Sequence variants of a minibinder against a bacterial nucleotidyltransferase family protein

Target, a nucleotidyltransferase family protein: MQVSPFDELTFFRAIANSGARAVLIGRQALIALGMPVMTSDYDFWIAGDDITRFNDALRPFEMFPTRSPEEARANGRYIVEGDEHVDVLVAKSVSTIDGDMVHFDEVWGRHVRLTITEGVTIALPCIDDLIRTKRFGARPRDADDIRWLERLRVDQP

Starting binder: SIVREIYLIIRDTVQALGDAITAELDKSPDLRDPAAIQAYQSLNLIYMAAHRTKKRDERAQRRRQ

Predicted starting complex, target first:
């Protein structure tokens, strides 16, 4: 079994060039925004029609989906797994713990592009939507992550 | 294994550095210092590389059993 060395910048570039509507979420999005949090995983929310485009972009890294596109759409989520772990949300909408419904199409409509380095740009939810995604669950670390995002929101002009 | 021991050291060191950085940022309003951001991003990349190496080692040990 041979696995190519992982390079995060090449990974983000491949996703940006895939044609998939994909926003980086979770703690990797916070890290990209400069928040001092730690994770070993990547999390994305993508359009359900774009699953094949997203999966194809990750094959060069020897990363493979755990579900067919049809199963992923039916389940609302899946994983692309290899030496890295990529959680992929594909549901059209997700409820927060407060009962609010967050819709992918609206999050995508409000997304921002972040330039990581020259030639590498990733899509992120706007800060308000990223906060909403942290409210999909009730993990203790989510409260800390929301506090970081709230500080960043206040500091914006 | 030695790989797992190295991973645990790296994880604990990065966590301790992250906690210290967070404590300093809580004292200061400048959350957007570019050097601090880059330093913390680099620490997480080291953590992820160590975690990846541990994953590979665990898979190799399973195959020997």
């Amino acid at each position: 079994m041979q696995v190519s060395p992982f390079d995060e910048l090449t990974f983000f570039r491949a996703i940006a060039n895939s044609g998939a509507r994909a926003v980086l979420i979770g703690r990797q999005a916070l890290i990209a925004l400069g928040m001092p949090v730690m994770t070993s995983d990547y999390d994305f929310w993508i359009a359900g029609d774009d699953i094949t485009r997203f999966n194809d972009a990750l094959r060069p890294f020897e990363m493979f989906p755990t579900r067919s596109p049809e199963e992923a759409r039916a389940n609302g989520r899946y994983i692309v797994e290899g030496d890295e772990h990529v959680d992929v949300l594909v549901a059209k909408s997700v409820s927060t713990i407060d009962g609010d419904m967050v819709h992918f199409d609206e999050v995508w409509g409000r997304h921002v592009r972040l330039t990581i380095t020259e030639g590498v740009t990733i899509a992120l939810p706007c800060i308000d939507d990223l906060i909403r995604t942290k409210r999909f669950g009730a993990r203790p670390r989510d409260a800390d992550d929301i506090r970081w995002l709230e500080r960043l929101r206040v500091d914006q002009p | 294994s030695i790989v797992r021991e190295i991973y645990l050291i790296i994880r604990d060191t990065v966590q301790a550095l992250g906690d210290a950085i967070t404590a300093e940022l809580d004292k200061s309003p400048d959350l957007r210092d570019p050097a601090a951001i880059q330093a913390y991003q680099s620490l997480n990349l080291i953590y992820m590389a160590a975690h990846r190496t541990k994953k590979r080692d665990e898979r190799a040990q399973r195959r020997r059993q």

All structures and binding effects described here are computed predictions, not measurements.

Round 1. K55E reverses a charge in the binder's second helix, where Lys55 forms a salt bridge with target Glu81 and hydrogen bonds to the backbone of Gly82 and Asp83. The variant is predicted to bind worse than the starting design, which remains the reference. Glu55 cannot be placed reliably, but repulsion from this acidic stretch of the target is a likely cause.

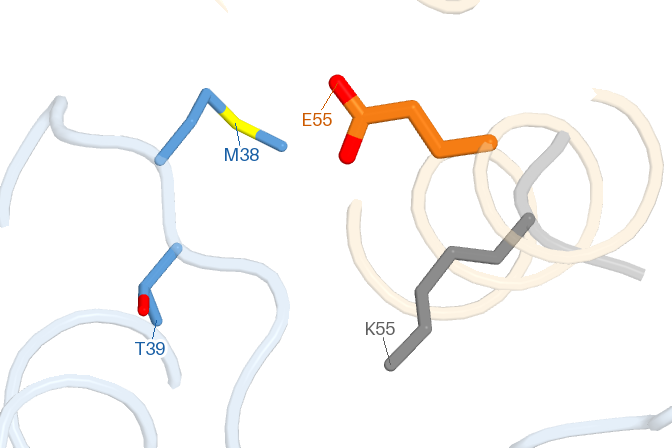
K55E near target Met38 and Thr39, with the old binder overlaid on the new pose, the old side chain gray, the new one orange and target residues blue. Dashes in these pictures mark polar contacts in a single prediction; the description keeps to bonds found in a majority of the models.

Round 2. Q15M replaces a first-helix glutamine that rests against target Met38. Predicted binding is worse, and Gln15 stays. The modelled arrangement is uncertain, so contacts do not explain why a more hydrophobic residue fares poorly beside a methionine.

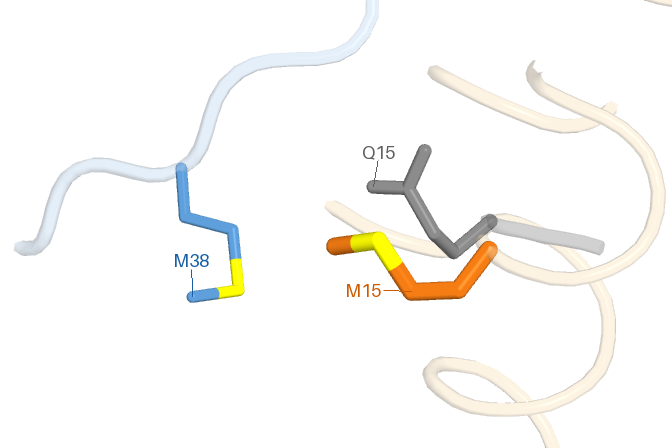
Q15M with target Met38, the old binder overlaid on the new pose.

Round 3. Val14, also in the first helix and against target Met38, gains a carbon through V14I. This design is predicted to bind worse and is set aside. It has no dependable pose, though the site may simply lack room for a larger branched side chain.

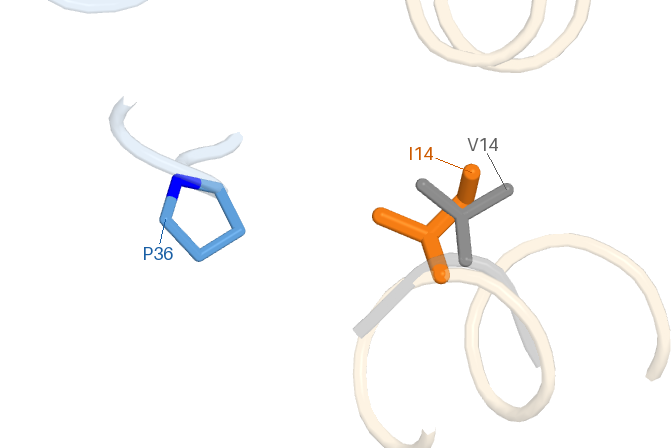
V14I with target Pro36, the old binder overlaid on the new pose.

Round 4. Y40F removes the hydroxyl from second-helix Tyr40, which lies against target Pro36 and hydrogen bonds to its backbone. Predicted binding is about the same, and the reference keeps tyrosine. Phe40 still contacts Pro36, suggesting that the hydrogen bond adds little.

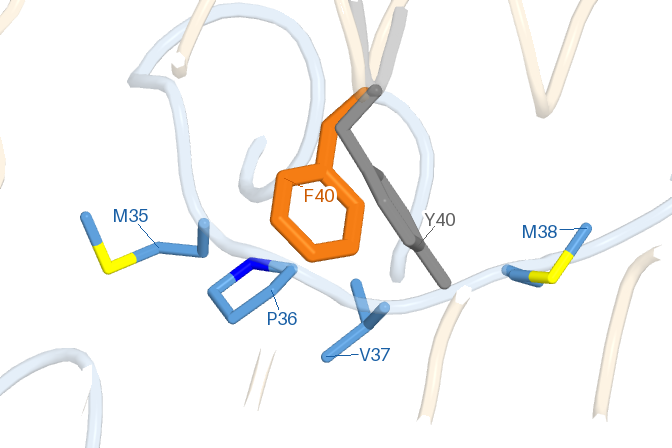
Y40F with target Met35, Pro36, Val37 and Met38.

Round 5. T22R puts a long, positive side chain in the first helix, where Thr22 touches target Trp148. The variant is predicted to bind better and becomes the reference. Arg22 keeps that contact, forms a salt bridge with target Asp144 and hydrogen bonds to the Pro36 backbone. Elsewhere, binder Met48 gains contact with target Gln28. The polar partners within arginine's reach probably outweigh the like charge of nearby target Arg147.

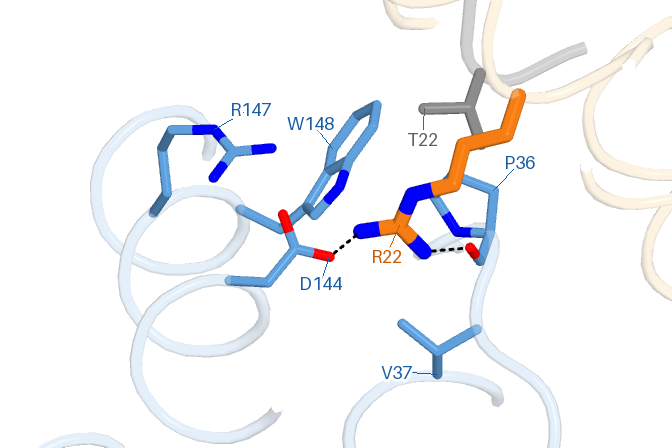
T22R with target Pro36, Asp144, Arg147 and Trp148.

Round 6. N44W introduces a bulky ring in the second helix, where Asn44 contacts target Met38 and hydrogen bonds to the Thr39 backbone. Binding is predicted to be far worse, and the change is dropped. No reliable placement emerges. Tryptophan plausibly crowds a close approach to the target backbone while giving up the amide's hydrogen bond.

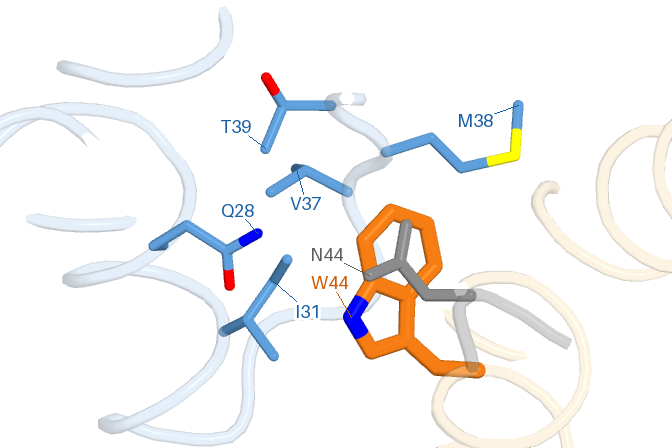
N44W with target Gln28, Ile31, Met38 and Thr39.

Round 7. R56E reverses the charge of second-helix Arg56, which lies against target Asp83 in a salt bridge. The design is predicted to bind worse, so arginine stays. Its new contacts are uncertain, but glutamate would presumably turn attraction to Asp83 into repulsion.

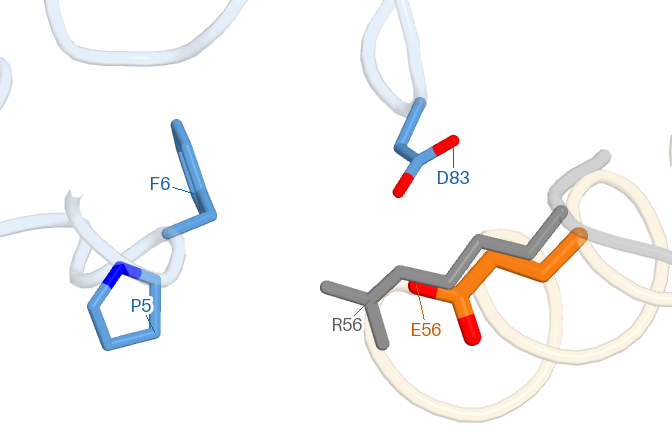
R56E with target Pro5, Phe6 and Asp83.

Round 8. M48I exchanges one hydrophobic residue for another in the second helix, where Met48 touches target Gln28, Ser40 and Tyr42. The prediction is for worse binding, and the reference stands. The pose is unresolved. Isoleucine, shorter and branched near the backbone, may be unable to follow the surface that flexible methionine reaches.

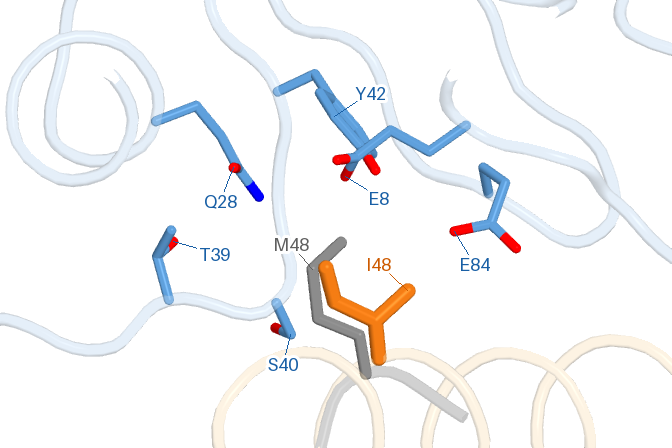
M48I with target Gln28, Ser40 and Tyr42.

Round 9. H51S shrinks a second-helix residue that rests on target Ser40. Predicted binding is essentially unchanged, and the change is not carried forward. Ser51 only grazes Ser40. Binder Lys55 gains a salt bridge with target Asp41 while losing its contacts with Glu81, Gly82 and Asp83. Either the histidine contributes little or the rearrangement offsets its loss.

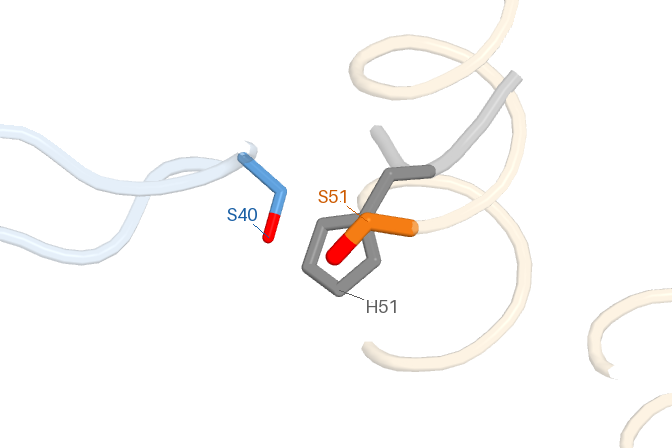
H51S with target Ser40.

Round 10. R56P substitutes proline for the second-helix arginine paired with target Asp83. This variant is predicted to bind far worse and is discarded. It cannot be positioned with confidence. Like glutamate, proline forfeits the salt bridge, but it also lacks a backbone amide hydrogen and may disrupt the helix, which could explain the larger loss.

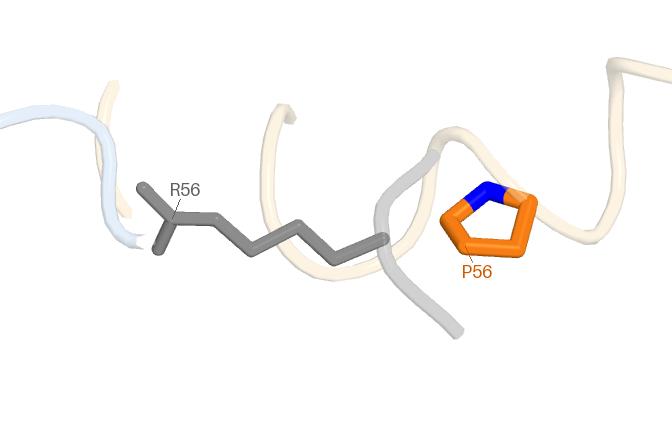
R56P, the old binder overlaid on the new pose, with no target residue close enough to draw.

Round 11. K54R preserves the positive charge of second-helix Lys54, which has no consistent contact with the target. Binding is predicted to be worse, and lysine is retained. Arg54 finds no lasting partner either, so the contacts leave this result unexplained.

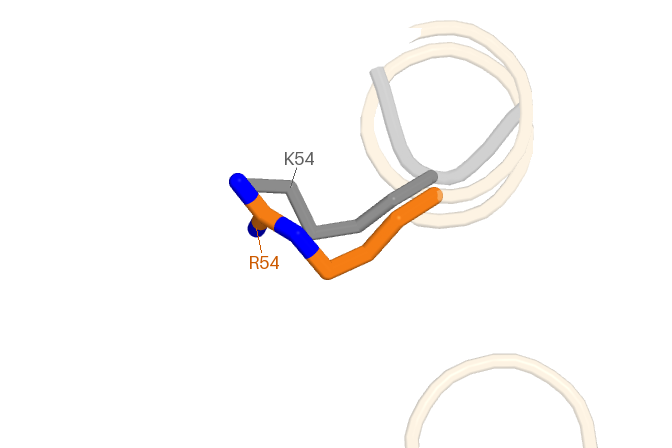
K54R, with no target residue close enough to draw.

Round 12. H51Y places a larger ring where binder His51 meets target Ser40. The design is predicted to bind worse than the reference and is not kept. Its binding geometry is uncertain. Since serine is tolerated here, excess bulk is a more likely cause than the loss of histidine itself.

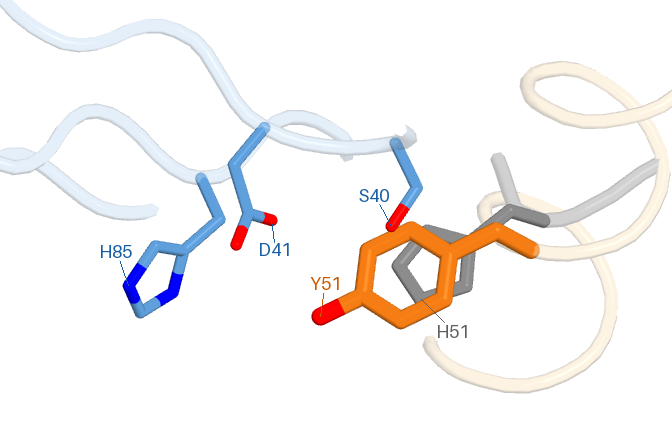
H51Y with target Ser40, Asp41 and His85.

Round 13. R52Y replaces second-helix Arg52, which lies against target Phe6 and Asp83 and forms a salt bridge with Glu84. Predicted binding is far worse, so Arg52 remains. The model offers no trustworthy contacts for tyrosine. A rigid, neutral ring probably cannot reproduce arginine's combination of flexible packing and charge pairing.

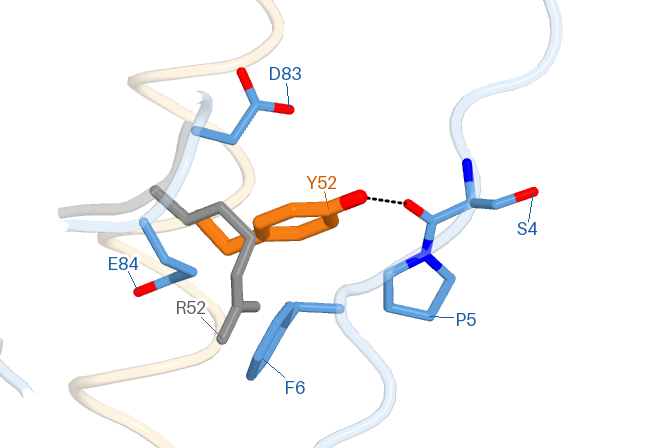
R52Y with target Phe6, Asp83 and Glu84.

Round 14. N44M puts a flexible, nonpolar chain in place of binder Asn44, which touches target Met38 and hydrogen bonds to the Thr39 backbone. The variant is predicted to bind far worse and is rejected. Its pose is poorly defined. Methionine and tryptophan are both larger than asparagine and lack its amide, suggesting that the site needs a compact polar group.

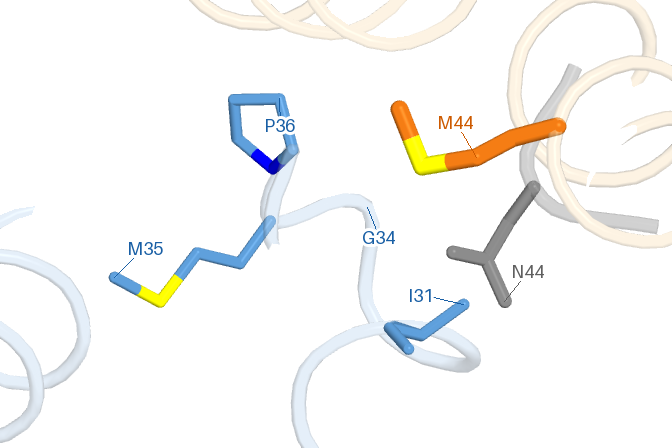
N44M with target Ile31, Gly34, Met35 and Pro36, the old binder overlaid on the new pose.

Round 15. G18L adds a side chain in the first helix, where Gly18 only brushes target Met38. The design is predicted to bind far better and becomes the reference, carrying Arg22 with it. Leu18 settles against target Pro36, Val37 and Met38. Binder Gln15 and Ile21 pick up contacts with target Met38 and Pro36, respectively, and the backbone of binder Leu25 hydrogen bonds to target Arg151. Binder Tyr40 loses contact with target Val37 and Met38, as does binder Met48 with target Gln28. Leucine probably fills a gap over this hydrophobic loop, and may also stabilize the helix relative to glycine.

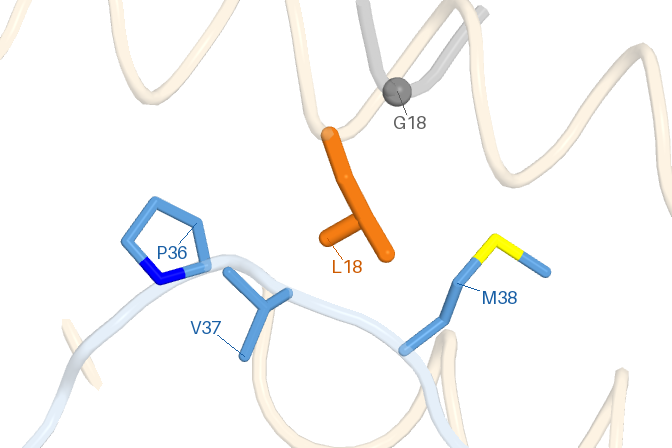
G18L with target Pro36, Val37 and Met38.

Round 16. P29H alters the loop between the binder's helices, where Pro29 makes glancing contact with target Arg151 and Asp155. The variant is predicted to bind about as well as the reference, which keeps proline. His29 merely skims Asp155, consistent with a peripheral position that contributes little.

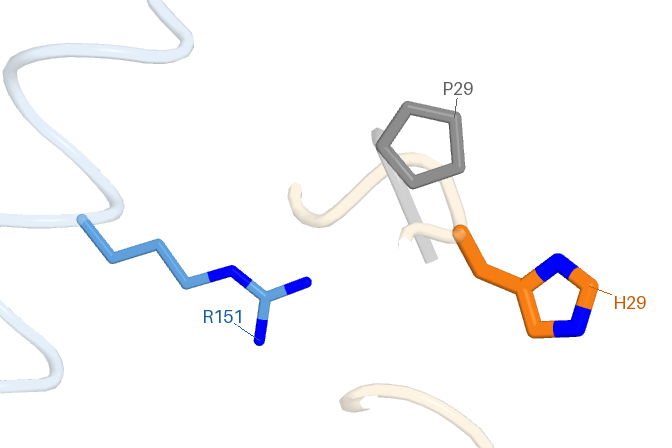
P29H with target Arg151.

Round 17. Y40V shortens binder Tyr40, which in this reference touches target Gly34 and Pro36 and hydrogen bonds to the Gly34 backbone. Predicted binding is better, and the change joins the reference. Val40 keeps both packing contacts without the hydrogen bond. Binder Arg11 now touches target Met38, while binder Gln41 rests against target Ile31 and shifts its hydrogen bond from that residue's backbone to that of Ala32. As with Y40F, the hydroxyl appears dispensable. The smaller side chain may let the helices settle more favorably, although valine is tested only with Leu18 and Arg22 present.

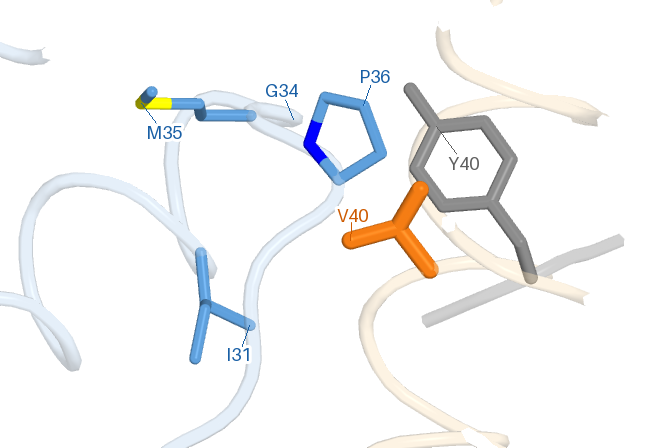
Y40V with target Ile31, Gly34, Met35 and Pro36.

The best design combines G18L, T22R and Y40V and is predicted to bind far better than the start, with a confidently modelled interface.

Final binder: SIVREIYLIIRDTVQALLDAIRAELDKSPDLRDPAAIQAVQSLNLIYMAAHRTKKRDERAQRRRQ

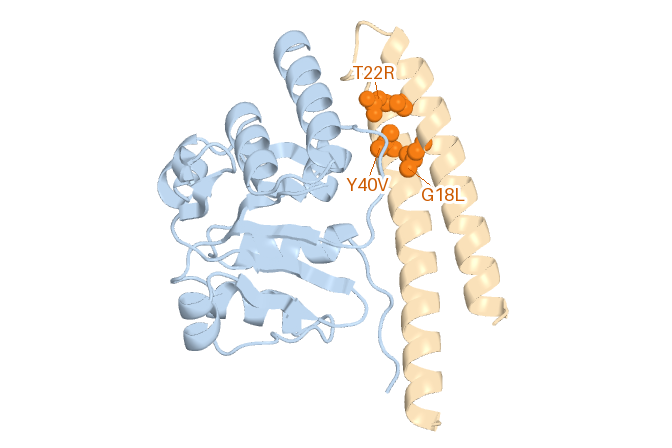
The final complex, with the target pale blue, the binder pale orange and side chains that differ from the start as orange spheres.

The predictions favor a binder that covers the target's Pro36–Met38 loop with well-fitted nonpolar side chains: leucine at binder position 18 and valine at 40, supported by Val14, Ile21 and Leu25. At position 22 they favor arginine, long enough to lie on target Trp148 and pair with Asp144. In the second helix, compact Asn44 suits the target backbone at Thr39, and flexible Met48 suits target Ser40 and Tyr42. Binder Arg52, Lys55 and Arg56, along with the untested Arg59, supply positive charge to the target's acidic Glu81–Glu84 segment.

The predictions disfavor removing or reversing those charges, placing proline at helical position 56, and adding bulk at binder positions 14, 44 or 51. Hydrophobic character alone is not enough, as methionine at 15 and isoleucine at 48 indicate. Serine at 51 and histidine at 29 are tolerated but bring no predicted gain.